An exposed β-strand poses a double problem for a binder: its backbone calls for hydrogen-bonding partners, while the side chains around it may demand quite different chemistry. On the heat shock protein Hsp20 from Nitrososphaerota, such a strand lay among hydrophobic, aromatic and positively charged groups, all of which an 88-residue minibinder had to accommodate. Every structure and outcome described here was a computed prediction, and none came from a binding experiment.

Target sequence: MTKDQKPQFKAREAEAKNWVYDLIKGDNQFVFVAEVPGPDDKIMVRLIDGILYVRGSGGFSKEVIIEGSNEMQISDFKYRNGVLTLKIN

Starting binder: LNIVHMLIGDYTVKLRYDKNRGYIIKVLLEDGTEREFTVSDYDKGPVPIKGVSEEEKKRVNEVIKEAIKENEEFEKEIEEAMKEKENQ

Computed backbone of the complex, before any changes:
């Protein structure tokens, strides 16, 4: 008997694997690109003390350490087709 | 300058706190222009918005109220995360 009724068990494995972002370092800037769930919902980001806080739909909440961004700000914010793009400088 | 960037519905919002003015919210309107609101009076009813349709006024006023509420929750989550790091 291998069928365990467990969306929860599979969901935990998927969460452990499922968030990938790109961080592109430039001269005195970063570009951050990630899939963030946010259909009819709220996407929120804040950069503070070198840590980018990202919140999306369904309780999505992630922290990304961006070394070298302590004195920078988010200068561009775009969200299209489930993809969040930030410019940080 | 510590700005929270949000997308609420179809509206792009920037929220910051000013020591003398309280929360300041900038909303990118449907015509592509950005409008600034101060929100000390958000509990008193709709914020006046010049030059937009009545339908957009209603949506933007709802967005402003939602932005304040969501920012308060976000601030608490961030504060808790920062405390957790200090204790390590």
């Amino acid at each position: 008997m291998t069928k365990d009724q467990k969306p929860q068990f599979k969901a935990r494995e998927a969460e452990a694997k499922n968030w990938v972002y790109d961080l592109i370092k430039g001269d005195n800037q970063f570009v951050f690109v990630a899939e963030v769930p946010g259909p009819d919902d709220k996407i929120m980001v804040r950069l503070i003390d070198g840590i980018l806080y990202v919140r999306g739909s369904g309780g999505f909440s992630k922290e990304v350490i961006i070394e070298g961004s302590n004195e920078m700000q988010i200068s561009d914010f775009k969200y299209r087709n489930g993809v969040l793009t930030l410019k940080i400088n | 300058l510590n700005i929270v960037h949000m997308l609420i519905g179809d509206y792009t919002v920037k929220l910051r706190y000013d020591k003398n003015r309280g929360y300041i919210i900038k909303v990118l309107l449907e015509d592509g222009t950005e409008r600034e609101f101060t929100v000390s009076d958000y509990d008193k009813g709709p914020v006046p918005i010049k030059g937009v349709s009545e339908e957009e006024k209603k949506r933007v006023n709802e967005v402003i109220k939602e932005a304040i509420k969501e920012n308060e929750e976000f601030e608490k989550e961030i504060e808790e995360a920062m405390k957790e790091k200090e204790n390590q």

In the starting model, the binder's first strand paired with the target, His5 and Leu7 forming backbone hydrogen bonds to target Val45 and Ile43. Their side chains reached target Ile74, Phe77 and Tyr79. Alongside ran a binder helix, which laid Phe74 and Ile78 around target Arg46 and Tyr53 and presented glutamates to target Lys42 and Arg55. Each mutant was built on the best design so far, the incumbent, and compared with it.

The E70Y mutant outperformed the starting design in silico. Glu70, in the binder's helix, had rested against target Lys42 and Met44 and formed a salt bridge with the lysine. Tyrosine kept both neighbours without that bridge, and binder Leu7 gained contact with target Pro39, although the salt bridges from binder Glu66 and Glu73 disappeared. An aromatic ring covering methionine and the lysine's hydrocarbon stem was plausibly worth more than exposed ion pairs. This mutant became the incumbent.

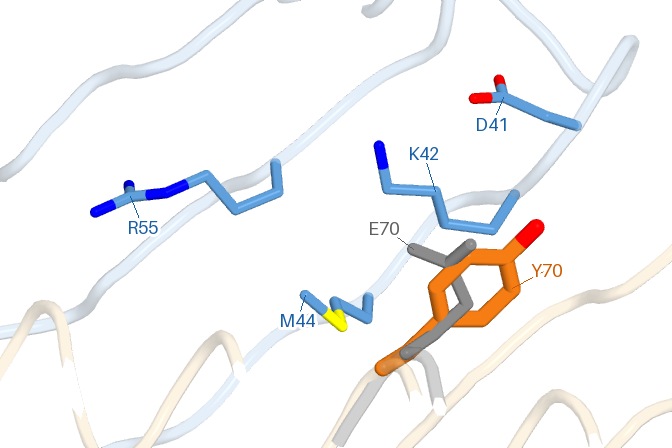
E70Y near target Asp41, Lys42, Met44 and Arg55, with the old side chain gray, the new one orange and target residues blue. Only one of the repeated predictions is pictured each time, with dashes for its possible hydrogen bonds; the description keeps to bonds found in a majority of the models.

With L7Y, the design ranked worse. In the binder's pairing strand, Leu7 had fitted among target Pro39, Ile43, Phe77 and Tyr79. Tyrosine preserved the backbone hydrogen bond and most of these contacts but lost Pro39, suggesting that a long, flat side chain suited this hydrophobic recess less well than a compact, branched one.

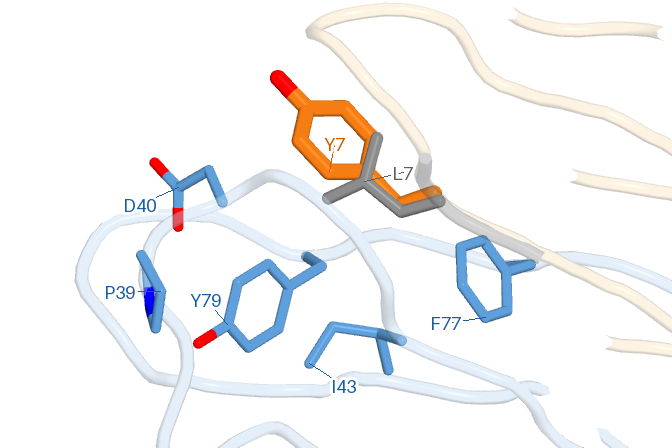
L7Y with target Pro39, Ile43, Phe77 and Tyr79.

M6W scored far below the incumbent. Met6, also in the pairing strand, had leaned on target Met44, whereas the tryptophan mutant could not be placed reliably on the target. A rigid indole may have been too bulky to replace flexible methionine, but no dependable contacts were available to confirm this.

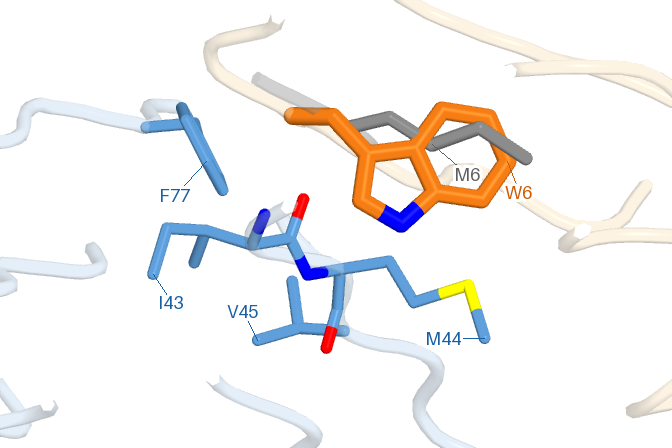
M6W, laid onto the earlier design's pose, with target Ile43, Met44, Val45 and Phe77.

N2D and E77R together underperformed by a wide margin. Near the binder's amino terminus, Asp2 formed a salt bridge with target Arg46, which asparagine had originally hydrogen-bonded. In the helix, however, Arg77 replaced a salt bridge to target Arg55 with a close approach of two positive charges, and binder Phe74 lost contact with that arginine. Repulsion seemed the likelier cause, though the edits were not separated.

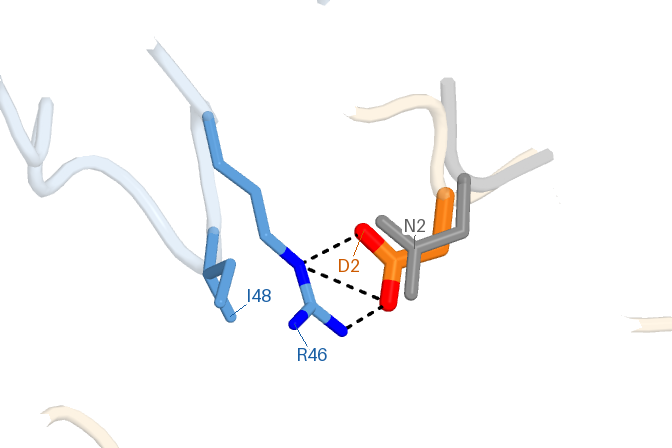
N2D beside target Arg46 and Ile48.

The pair L1R and E77Q ranked level with the incumbent, which stayed in place. The binder's first residue only grazed target Gln73, whether leucine or arginine. Gln77 exchanged the salt bridge with target Arg55 for a hydrogen bond. Unless the edits offset each other, a neutral polar partner appeared sufficient for this arginine.

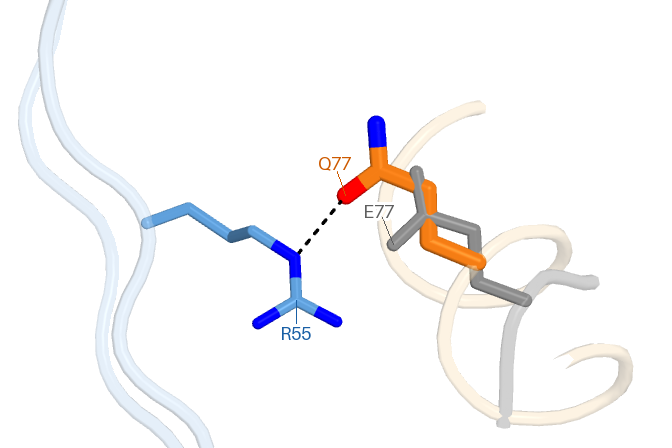
E77Q with target Arg55.

For E77V, the ranking was much worse. Valine could offer target Arg55 neither charge nor a side-chain hydrogen bond, and merely brushed it and target Ser61. A new backbone hydrogen bond between binder Gly9 and target Asp41 did not make up the difference. The arginine had probably lost a needed partner, and valine's poor fit in helices may have added to the cost.

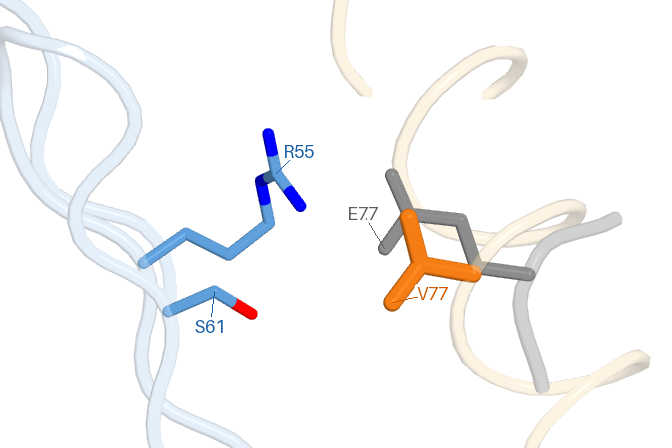
E77V with target Arg55 and Ser61.

L7W fell far below the incumbent in the ranking. Like tyrosine, tryptophan retained the backbone pairing and the contacts with target Ile43, Phe77 and Tyr79 while losing Pro39; it touched target Asp41 instead. The larger ring carried the larger penalty, consistent with a recess of limited size.

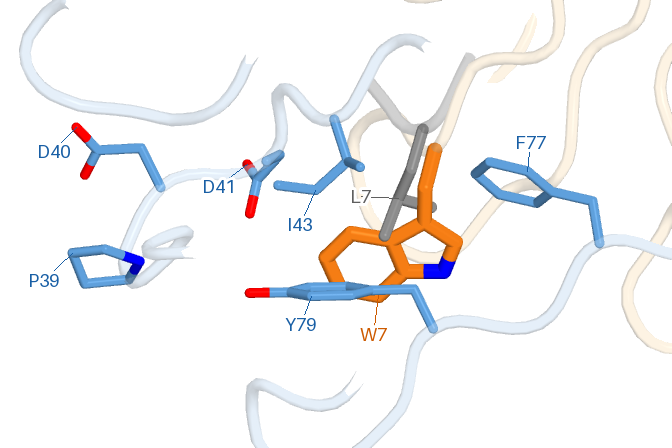
L7W among target Pro39, Asp41, Ile43, Phe77 and Tyr79.

The edit V4T scored above the incumbent and was carried forward. Val4, in the binder's pairing strand, had lain against target Arg46, whereas threonine made only glancing contact with target Met44, Val45 and Arg46. Threonine keeps the branched shape that favours a strand and adds a hydroxyl that might suit a partly exposed position, but the contacts did not explain the gain.

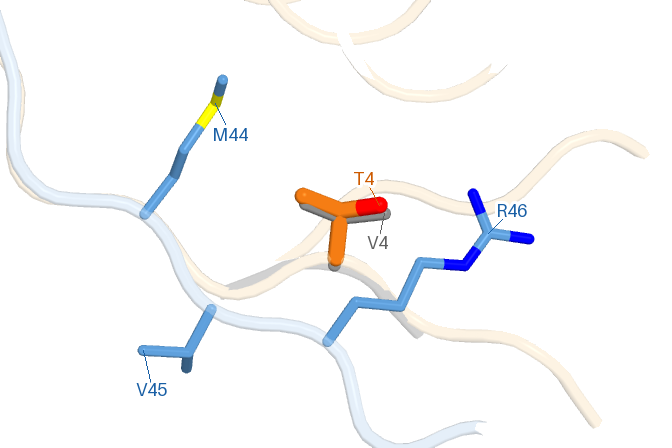
V4T alongside target Met44, Val45 and Arg46.

E77F underperformed heavily in silico. The helix again gave up its salt bridge to target Arg55, and the ring only skimmed target Ser61 and Glu63. A salt bridge between binder Lys85 and target Glu63 did not compensate. Large and small hydrophobic residues had thus fared alike, pointing to a need for polar complementarity.

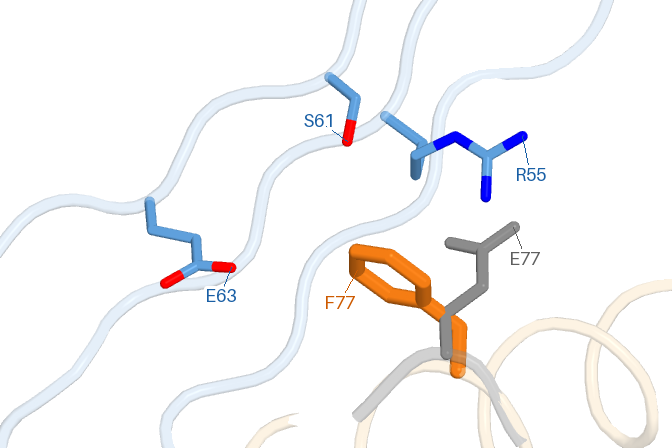
E77F near target Arg55, Ser61 and Glu63.

E30L left the ranking essentially unchanged and was not retained. Neither glutamate nor leucine in this binder loop made lasting contact with the target, so the added hydrophobic surface had no target partner.

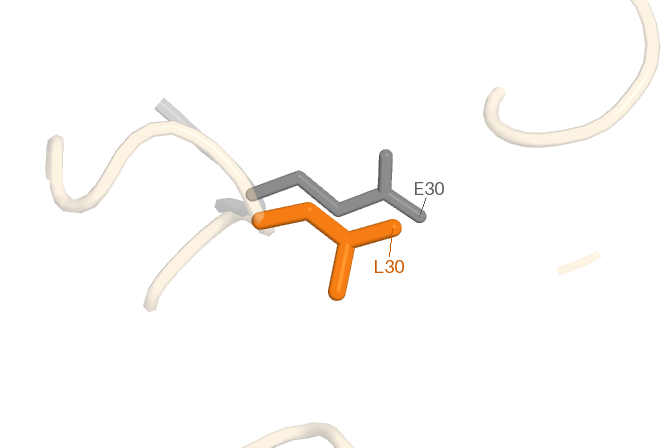
E30L, with no target residue close enough to be drawn.

The T38I mutant scored about even with the incumbent. This position in the binder's fourth strand stayed clear of the target before and after. Binder Glu75 came into contact with target Arg46, without evident benefit, and threonine was kept.

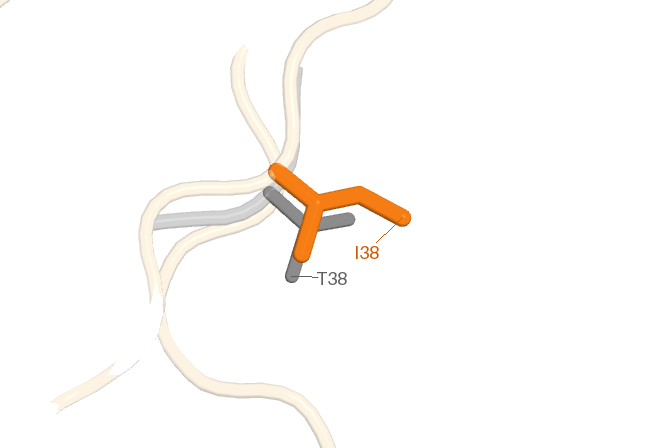
T38I, with no target residue near enough to show.

Combining L7D with I78L gave a mutant that ranked far worse. No trustworthy binding pose emerged to replace the contacts of binder Leu7 in the recess or of binder Ile78 with target Arg46 and Tyr53. Burying a carboxylate among hydrophobic groups would be costly, making aspartate the stronger suspect, although the conservative helix edit was never tested alone.

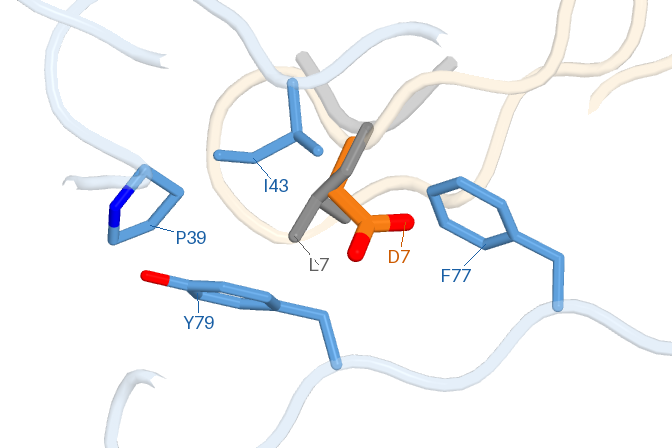
L7D, laid onto the earlier design's pose, with target Pro39, Ile43, Phe77 and Tyr79.

N2W underperformed the incumbent. Asn2, in the binder's terminal loop, had by then settled against target Arg46, but tryptophan found no stable contact. Extra bulk apparently forfeited a modest interaction without supplying another.

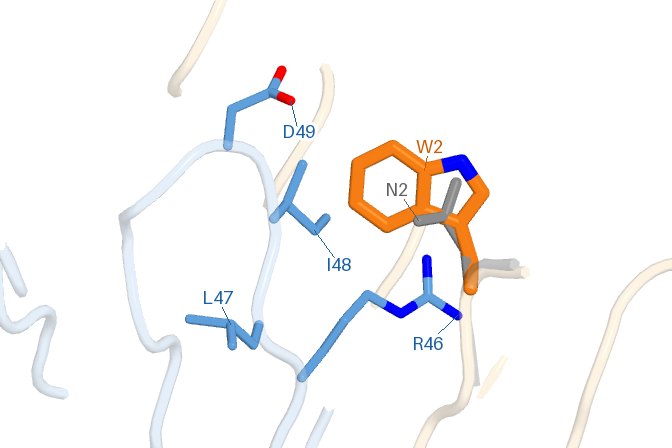
N2W near target Arg46, Leu47, Ile48 and Asp49.

T4P with Y70E scored far below the incumbent, and its position on the target became uncertain. Proline lacks a backbone amide hydrogen and could have distorted the binder's pairing strand, while glutamate removed the ring covering target Lys42 and Met44. The starting design had docked with Glu70, which cast suspicion on proline without isolating its effect.

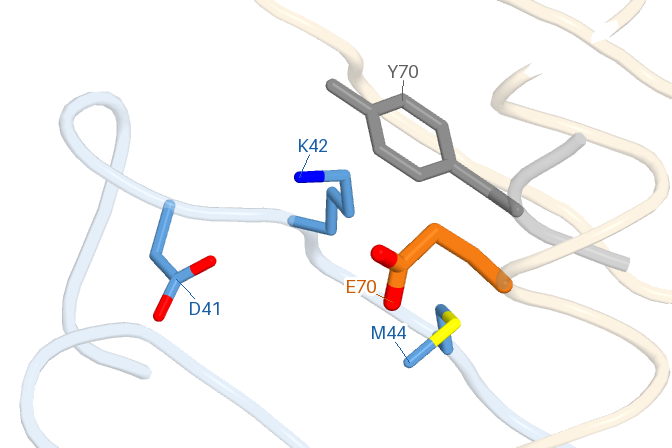
Y70E with target Asp41, Lys42 and Met44.

T33S and K85R jointly ranked better, and both passed into the new incumbent. Binder position 33, in the fourth strand, remained away from the target. Near the end of the helix, Lys85 had been making only faint contact with target Ile51; arginine lay against that residue and hydrogen-bonded to target Tyr53. Its reach and broad guanidinium group offered a plausible explanation, though a contribution from serine could not be excluded.

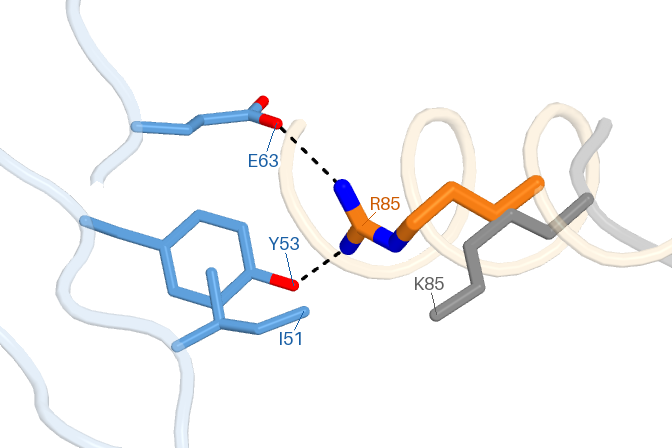
K85R with target Ile51, Tyr53 and Glu63.

Y70D ranked worse than the incumbent. The short aspartate still touched target Met44 but no longer lay against target Lys42, which formed a salt bridge with binder Glu66 instead. As with the original glutamate, ion pairing at this lysine seemed a poor substitute for aromatic cover.

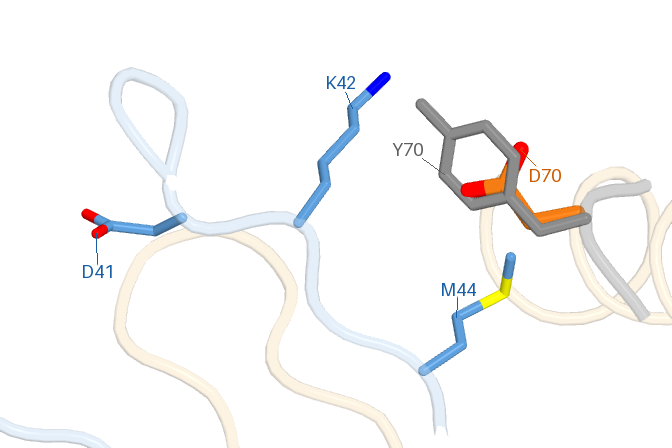
Y70D beside target Asp41, Lys42 and Met44.

The best design overall carried V4T, T33S, E70Y and K85R. It ranked far better than the start, and its interface was predicted with confidence.

Final binder: LNITHMLIGDYTVKLRYDKNRGYIIKVLLEDGSEREFTVSDYDKGPVPIKGVSEEEKKRVNEVIKEAIKYNEEFEKEIEEAMKERENQ

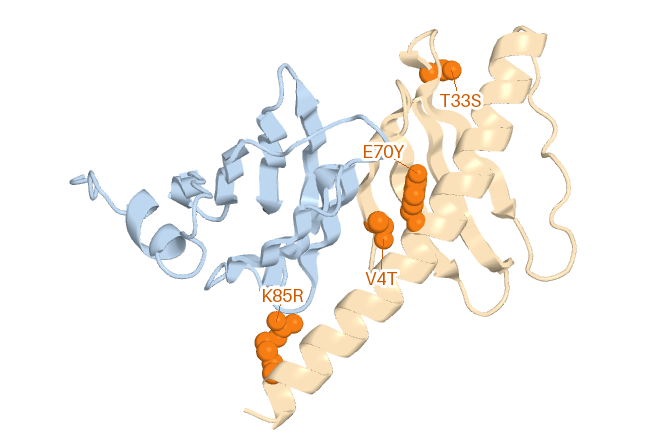
The final complex, with the target pale blue, the binder pale orange and side chains that differ from the start as orange spheres.

For this target, the predictions favoured a paired strand supported by a helix. In the strand, binder His5 and Leu7 held the backbone of target Val45 and Ile43, with leucine fitting the hydrophobic recess, flexible Met6 meeting target Met44, and threonine preferred to valine at position 4. In the helix, the favoured arrangement placed Tyr70 over target Lys42 and Met44, and Phe74 and Ile78 around target Arg46 and Tyr53. Binder Glu75 paired with target Arg46, while position 77 needed a polar partner for target Arg55, either glutamate or probably glutamine. Binder Arg85 appeared useful against target Ile51 and Tyr53.

The predictions disfavoured the large aromatics tried at binder positions 2, 6 and 7, acids at 70 and hydrophobic residues at 77. On the weaker evidence of paired edits, they also argued against proline at 4, aspartate at 7 and a positive charge at 77 facing the target's Arg55.